Shaping a nanobody to a Leptospira YCII-related domain

A surface built partly from glycine offers few side chains to grip, so a binder must lie close against the backbone while accommodating the greasy and polar groups around it. This was the problem posed by a site on a YCII-related domain-containing protein from Leptospira, where a helical face adjoins a glycine-rich loop. All structures and outcomes described here were computed, and remain plausible predictions that no measurement has checked.

Target sequence: MMKKYLFLSVGFEKPTQEIMQAWGKWFSSIKDRLADSGGHFAIGREVTRKGTIQLPLDLNSITGYIIVNAENMDQAEEIARNCPIITSLKIFEIMSAKG

Starting nanobody: QVQLVESGGGSVQAGGSLRLSCAASGVTGYLYEMGWFRQAPGKQREFVAAIYLWFGYTYYADSVKGRFTITRDNAKNTMYLQMDSLKPEDTAVYYCNAEEQKTPDLEEDYWGQGTQVTVSS

In silico complex, binder last:
């Protein structure tokens, strides 16, 4: 049974042509698994009970998202293995509604 | 293969605006960059603007900065060029360009047929 996994890219460096091409190669290698190729984030804010915080754009920031189809977390991790990450790639299983 | 179809060209007076569109079809790999080039009579084709699709970064030739804006429709493989404050020097045939990563080891680059932009003084 296929499940959806959210990938959150972590880390920002101003992209070079080399970095962007490496991401293109990775996307092409996993195209059949993509549910949503997602995108890079622009500005971010965090709304809390005490107020709103401007999110930074640095090496520890969440910088983009992708959604893939995979049978389990091990397969999702396999899909992520060659991603040309800056800092890391966080992987979350998206819980589905019960059938 | 990828086909690029431009539209939106035409004639305007100096100071006017036009919006070009470029629709991509037949994509089997991953389009990572789209852009615009132009060629005036008797001149070499020159770069105008580009956008990197997942990253969203845009680049412009110095001659068009502040006047032209490249954007894309996130739901479609369609790119736009908003051209404001047009000058007679912007008169050219405008070509859409796209770069496809077809497989991890194969890149291909595609061109549209071009659309004429004429700016009269």
């Amino acid at each position: 049974m296929m499940k959806k996994y959210l990938f959150l890219s972590v880390g920002f460096e101003k992209p070079t042509q080399e970095i962007m091409q490496a991401w293109g190669k990775w996307f092409s290698s996993i195209k059949d698994r993509l549910a949503d190729s997602g995108g890079h984030f622009a500005i971010g804010r965090e709304v809390t009970r005490k107020g709103t915080i401007q999110l930074p754009l640095d090496l520890n920031s969440i910088t983009g998202y992708i959604i893939v189809n995979a049978e389990n977390m091990d397969q999702a991790e396999e899909i992520a293995r060659n991603c040309p990450i800056i800092t890391s790639l966080k992987i979350f299983e998206i819980m589905s509604a019960k059938g | 293969q990828v086909q690029l179809v431009e539209s939106g060209g035409g004639s305007v007076q100096a100071g006017g605006s036009l919006r070009l569109s470029c629709a991509a079809s037949g994509v089997t790999g991953y389009l990572y960059e789209m852009g615009w080039f132009r060629q005036a009579p008797g001149k070499q084709r020159e770069f105008v603007a580009a956008i990197y699709l997942w990253f969203g970064y845009t680049y412009y030739a110095d001659s068009v900065k502040g006047r032209f804006t490249i954007t894309r429709d996130n739901a479609k493989n369609t790119m736009y060029l908003q051209m404001d404050s047009l000058k007679p020097e912007d008169t050219a045939v405008y070509y859409c360009n796209a770069e496809e990563q077809k497989t991890p080891d194969l890149e291909e680059d595609y061109w549209g047929q071009g659309t004429q932009v004429t700016v009269s003084s």

Residues are numbered sequentially along each chain, without an antibody numbering scheme, and every mutation was in the binder. Initially, binder Y30 in CDR1 lay against target G24, F27 and S28. In CDR2, binder Y52, W54, F55 and Y57 covered a region that included target P15, M20, W23 and H40. In CDR3, binder Q101, P104 and E107 met the target helix between Q21 and S29. Each mutant was made from the running best and compared with it.

Y52G with F55S, both in CDR2, was a predicted loss for binding. Binder Y52 had touched target M20, while F55 had rested against target P15, M20, W23 and H40. The mutant could not be placed reliably on the target. Removing both rings probably left this largely hydrophobic patch uncovered, though their separate contributions were unresolved.

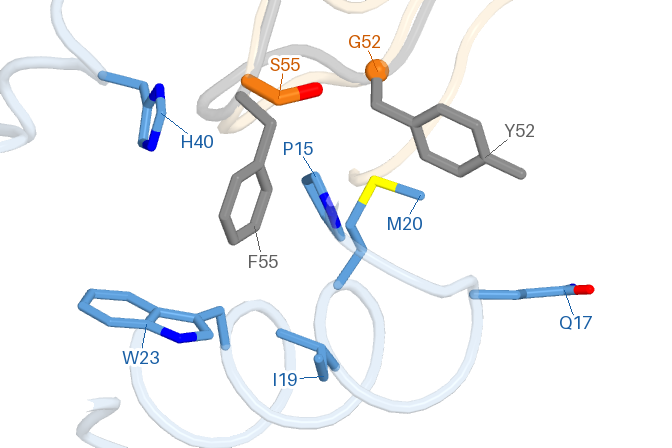
Y52G and F55S laid onto the earlier design's pose near target P15, M20, W23 and H40, with old side chains gray, new ones orange and target residues blue. Dashes in these pictures mark polar contacts in a single prediction; the text goes by what most predictions agree on, which may be fewer bonds.

The Q101F mutant, altered in CDR3, looked in the model like a better binder than the running best. Phenylalanine kept the glutamine's contacts with target G24, K25 and S28, reached Q21, and hydrogen-bonded to S28 through its backbone. Binder P104 also gained contact with target K25. A flat ring plausibly suited the space over the glycine and the aliphatic parts of its neighbours. Q101F was carried forward.

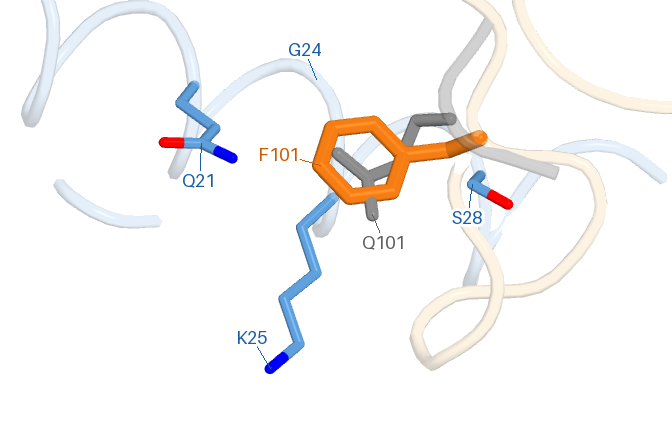
Q101F beside target Q21, G24, K25 and S28.

The CDR2 mutation W54Y was predicted to weaken binding to the target. Tryptophan had contacted target W23, F27, G39, H40, G64 and I66 and hydrogen-bonded to the backbone of S37. Tyrosine kept the backbone-to-backbone bond with target H40, touched G38 and bonded to the backbone of Y65, but gave up G64 and S37. Binder F101 also lost its hold on target S28. The smaller ring apparently filled this site less well.

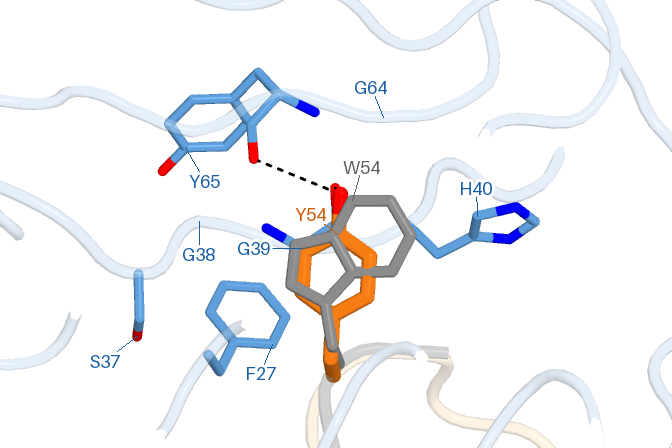
W54Y among target F27, S37, H40, G64 and Y65.

E33K, in CDR1, was a computed gain for binding and was retained. Neither residue made persistent contact with the target, so the contacts did not explain the result. The charge reversal may have acted on the loop or through longer-range electrostatics.

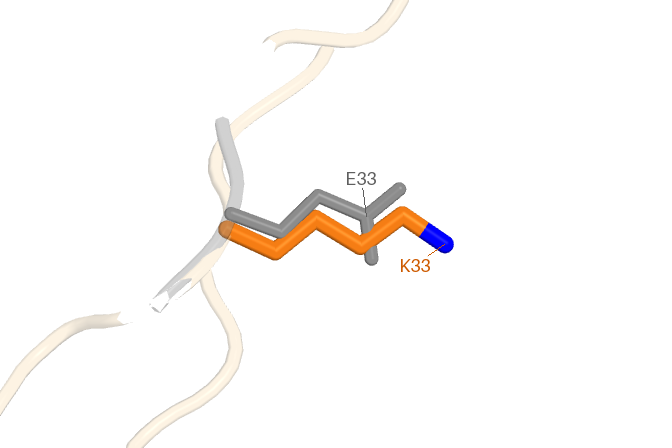
E33K, with no target residue close enough to be drawn.

The neighbouring Y32K mutant looked, by prediction, like a far worse binder than the running best. Binder Y32 had by then been lying against target Q21 and G24, and with lysine the model found no dependable arrangement of the complex. A flexible, charged chain was presumably a poor replacement for a ring against the helix.

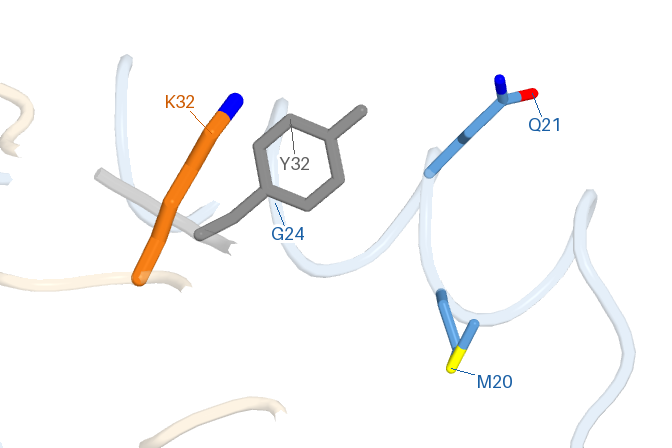
Y32K near target M20, Q21 and G24.

Together, L31I in CDR1 and Y57F in CDR2 were predicted to strengthen binding. Binder position 31 had no lasting target contact before or after. At position 57, tyrosine had touched target P15, M20 and H40, whereas phenylalanine met F12 and P15. Shedding the hydroxyl may have suited these nonpolar partners, but neither mutation could be credited alone. Both entered the running best.

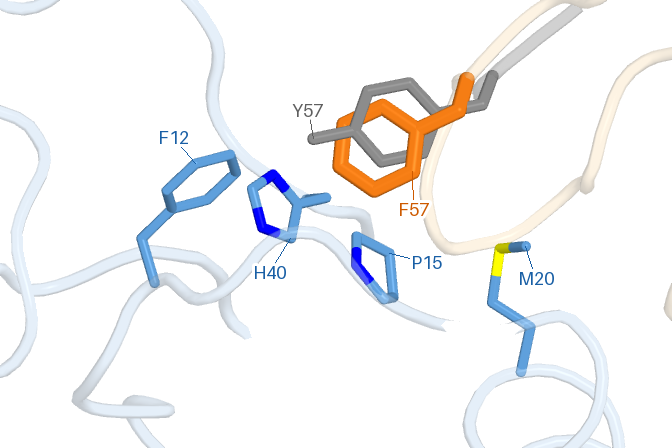
Y57F near target F12, P15, M20 and H40.

W54Y combined with L106E in CDR3 was a modelled loss for binding. Binder position 106 had no stable target contact with either side chain. The tryptophan in the running best bonded to the backbones of both target S37 and Y65, and tyrosine made neither bond and again lost G64. Binder F101 and P104 also lost interactions with target S28.

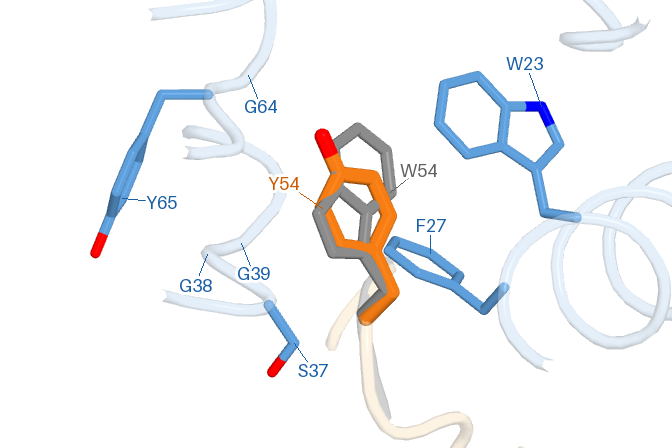
W54Y near target W23, F27, S37, G64 and Y65.

With W54Y alone on this background, the mutant again looked like a worse binder in the model. Tyrosine held the bond to target Y65, and binder Y32 gained one to target Q21, yet S37 and G64 were lost as before. Those recurring losses suggested that the size of the indole and the position of its NH donor both mattered.

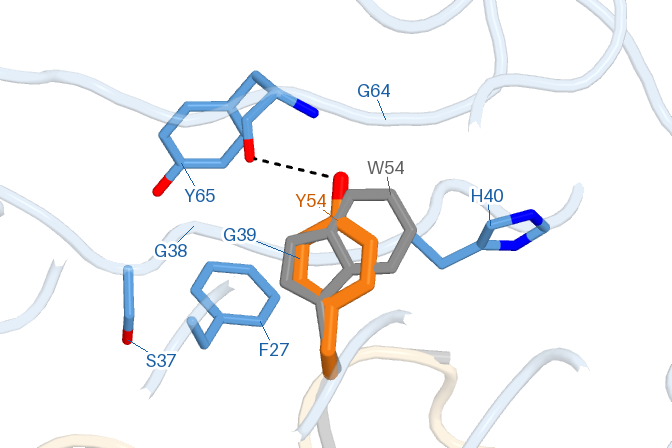
W54Y beside target S37, G38, G39, G64 and Y65.

The CDR3 reversion F101Q was expected to weaken binding. Glutamine hydrogen-bonded to target Q21 and touched G24, K25 and S28, but lacked the backbone bond to S28. Binder Y32 lost target G24, and binder P104 lost target K25 and S28. The ring may therefore have helped to seat its neighbours.

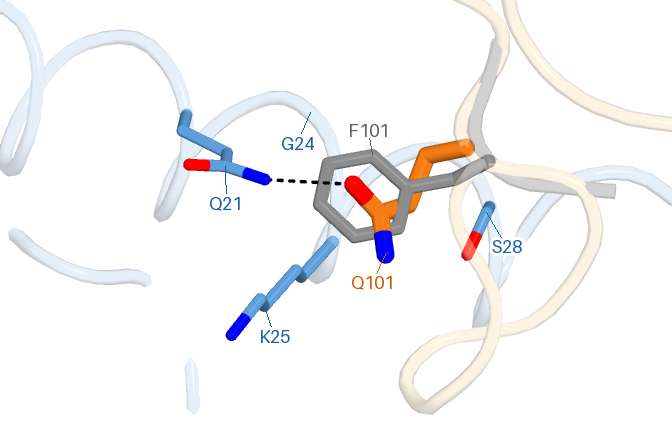
F101Q beside target Q21, G24, K25 and S28.

F101Y was a large predicted loss for binding. Tyrosine preserved the ring's contacts with target Q21, G24 and K25, but the backbone bond to S28 disappeared, as did the bond from binder E107 to target Q21. Accommodating the hydroxyl may have shifted CDR3, although these modest changes did not fully explain so large a penalty.

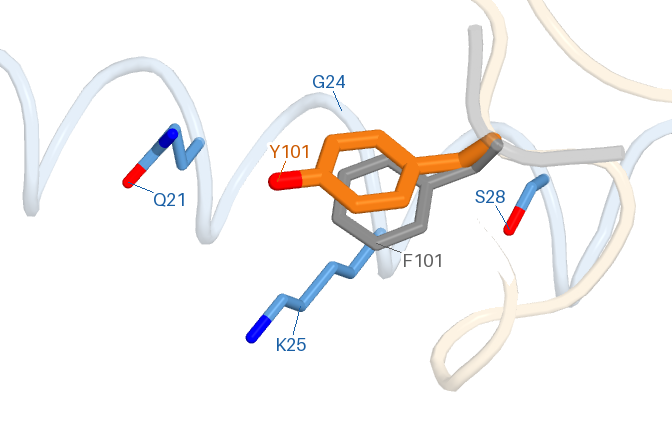
F101Y against target Q21, G24, K25 and S28.

The mutant pairing T28Q in CDR1 with F55Y in CDR2 looked like a worse binder than the running best in the calculations. Binder position 28 only grazed target K31 in either form. Y55 kept target M20, W23 and H40, added P15 and I19, and hydrogen-bonded to W23. Elsewhere, binder Y32 gained a bond to target Q21 while E107 lost its own, and binder P104 left target K25. The extra contacts at position 55 thus brought no net benefit in this pair.

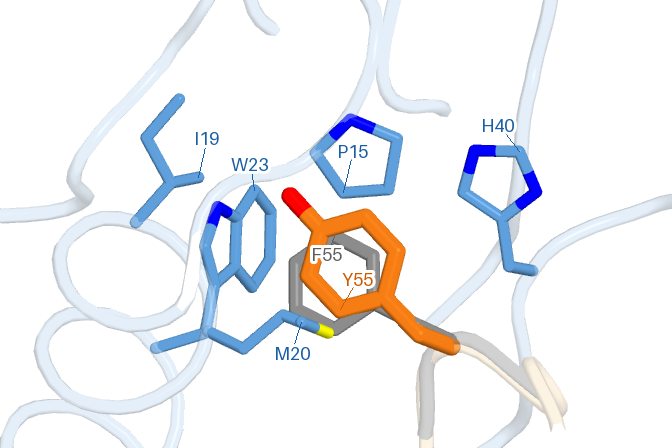
F55Y among target P15, I19, M20, W23 and H40.

The CDR3 mutation F101I was predicted to weaken binding greatly. Isoleucine retained target G24, K25 and the backbone bond to S28, but no longer reached Q21. Binder K102 and E107 found new interactions, while binder Y32, Y59 and P104 lost contact with target G24, M20 and K25, respectively. Neither hydrophobicity nor the S28 bond appeared sufficient without the flat ring.

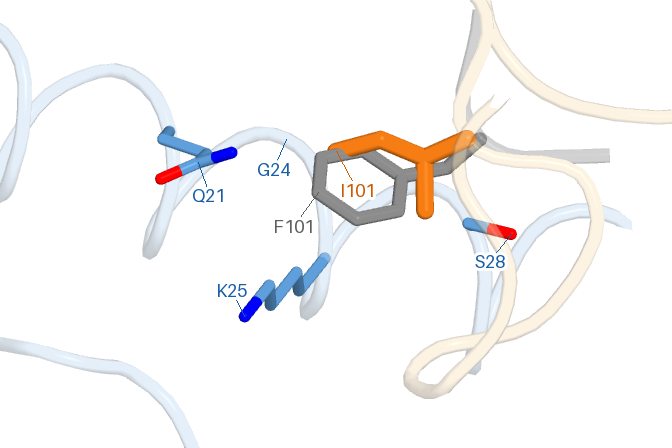
F101I near target Q21, G24, K25 and S28.

Y30F in CDR1 with Y59D in CDR2 was a computed loss for binding. F30 matched the tyrosine's contacts with target G24, F27 and S28, whereas D59 abandoned target M20. Binder Y32 traded its contact with target G24 for a bond to Q21, and binder P104 and E107 lost interactions with the helix. Replacing a ring beside methionine with a carboxylate was the likelier cause, though it was not tested separately.

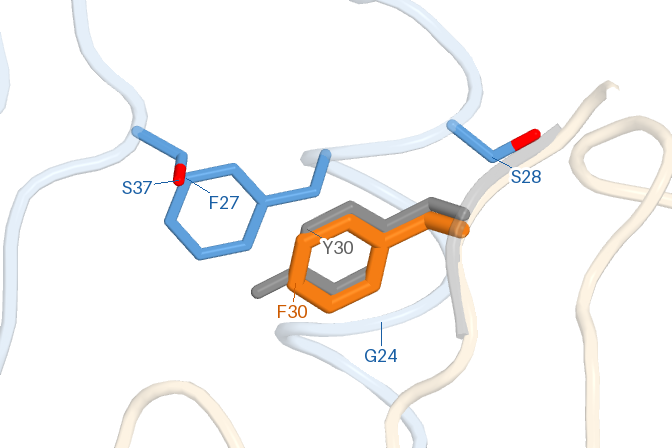
Y30F beside target G24, F27, S28 and S37.

The Y30H mutant looked, in the model, like neither a better nor a worse binder than the running best. Histidine made the same contacts with target G24, F27 and S28, suggesting that a smaller, more polar ring could serve here. The running best kept its tyrosine.

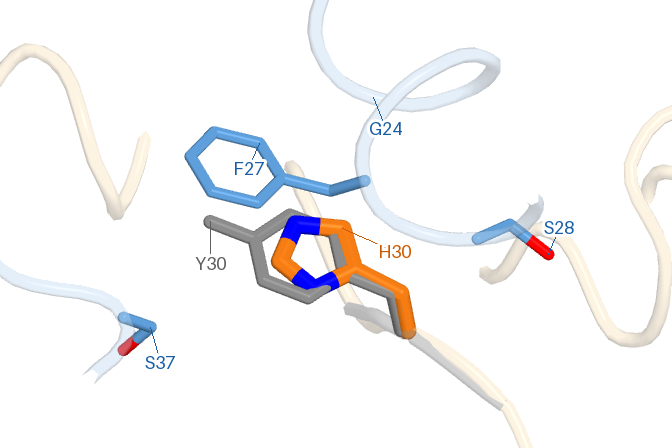
Y30H beside target G24, F27, S28 and S37.

The paired mutations Y30L and F55Y were predicted to weaken binding severely. Binder L30 touched target F27 and S28 but missed G24, perhaps because a branched chain could not lie flat there. Y55 added target I19 and again bonded to W23, while binder F101 lost its backbone bond to target S28. The penalty could not be divided between the mutations.

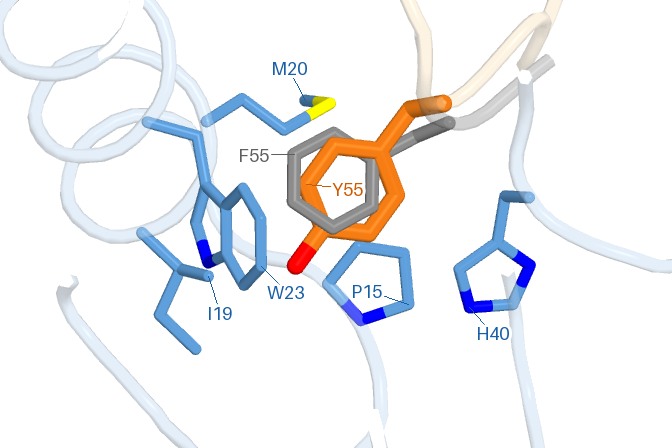
F55Y near target P15, I19, M20, W23 and H40.

Y30F with Y52R was a large modelled loss for binding. The binder tyrosines had covered target G24, F27 and S28, and M20, respectively, and the mutant yielded no trustworthy pose. Since F30 had preserved its contacts earlier, suspicion fell on the arginine, which exchanged the ring beside M20 for a charge, but this remained an inference.

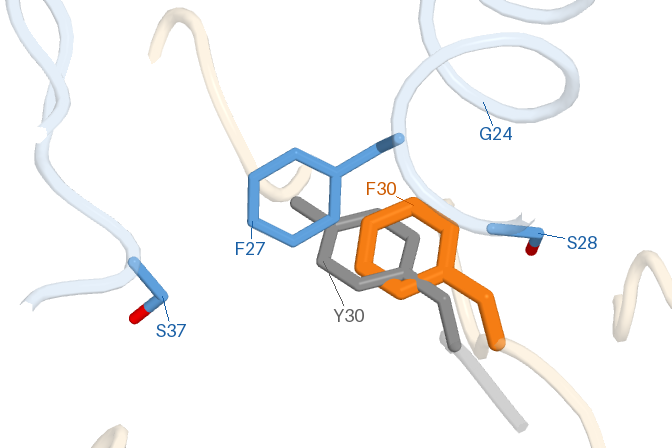
Y30F near target G24, F27, S28 and S37.

The best design overall carried L31I, E33K, Y57F and Q101F. It was predicted to bind far better than the starting nanobody, with a confidently modelled interface that included a salt bridge from binder D105 to target K25.

Final nanobody: QVQLVESGGGSVQAGGSLRLSCAASGVTGYIYKMGWFRQAPGKQREFVAAIYLWFGFTYYADSVKGRFTITRDNAKNTMYLQMDSLKPEDTAVYYCNAEEFKTPDLEEDYWGQGTQVTVSS

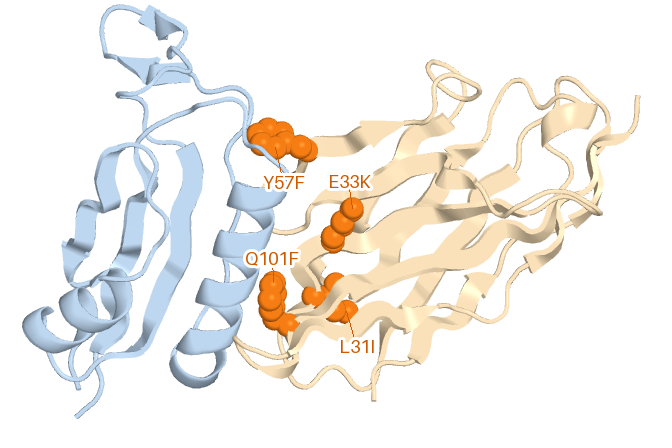
The whole final complex, with the target pale blue, the binder pale orange and side chains that differ from the start as orange spheres.

Overall, the predictions favored flat rings against this target. Binder position 54 called for tryptophan, reaching target G64 and the backbone of S37, and position 101 for phenylalanine over target Q21, G24 and K25. Binder Y32 and either tyrosine or histidine at position 30 completed the cover around target G24. Evidence from paired mutations supported keeping binder Y52, F55 and Y59 around target M20, and F57 beside target F12 and P15. Away from the contacts, lysine was preferred to glutamate at binder position 33. The predictions argued against tyrosine at 54, against tyrosine, glutamine or isoleucine at 101, and against lysine at 32, and more tentatively against a hydroxyl at 55 or small or charged replacements for the rings around target M20.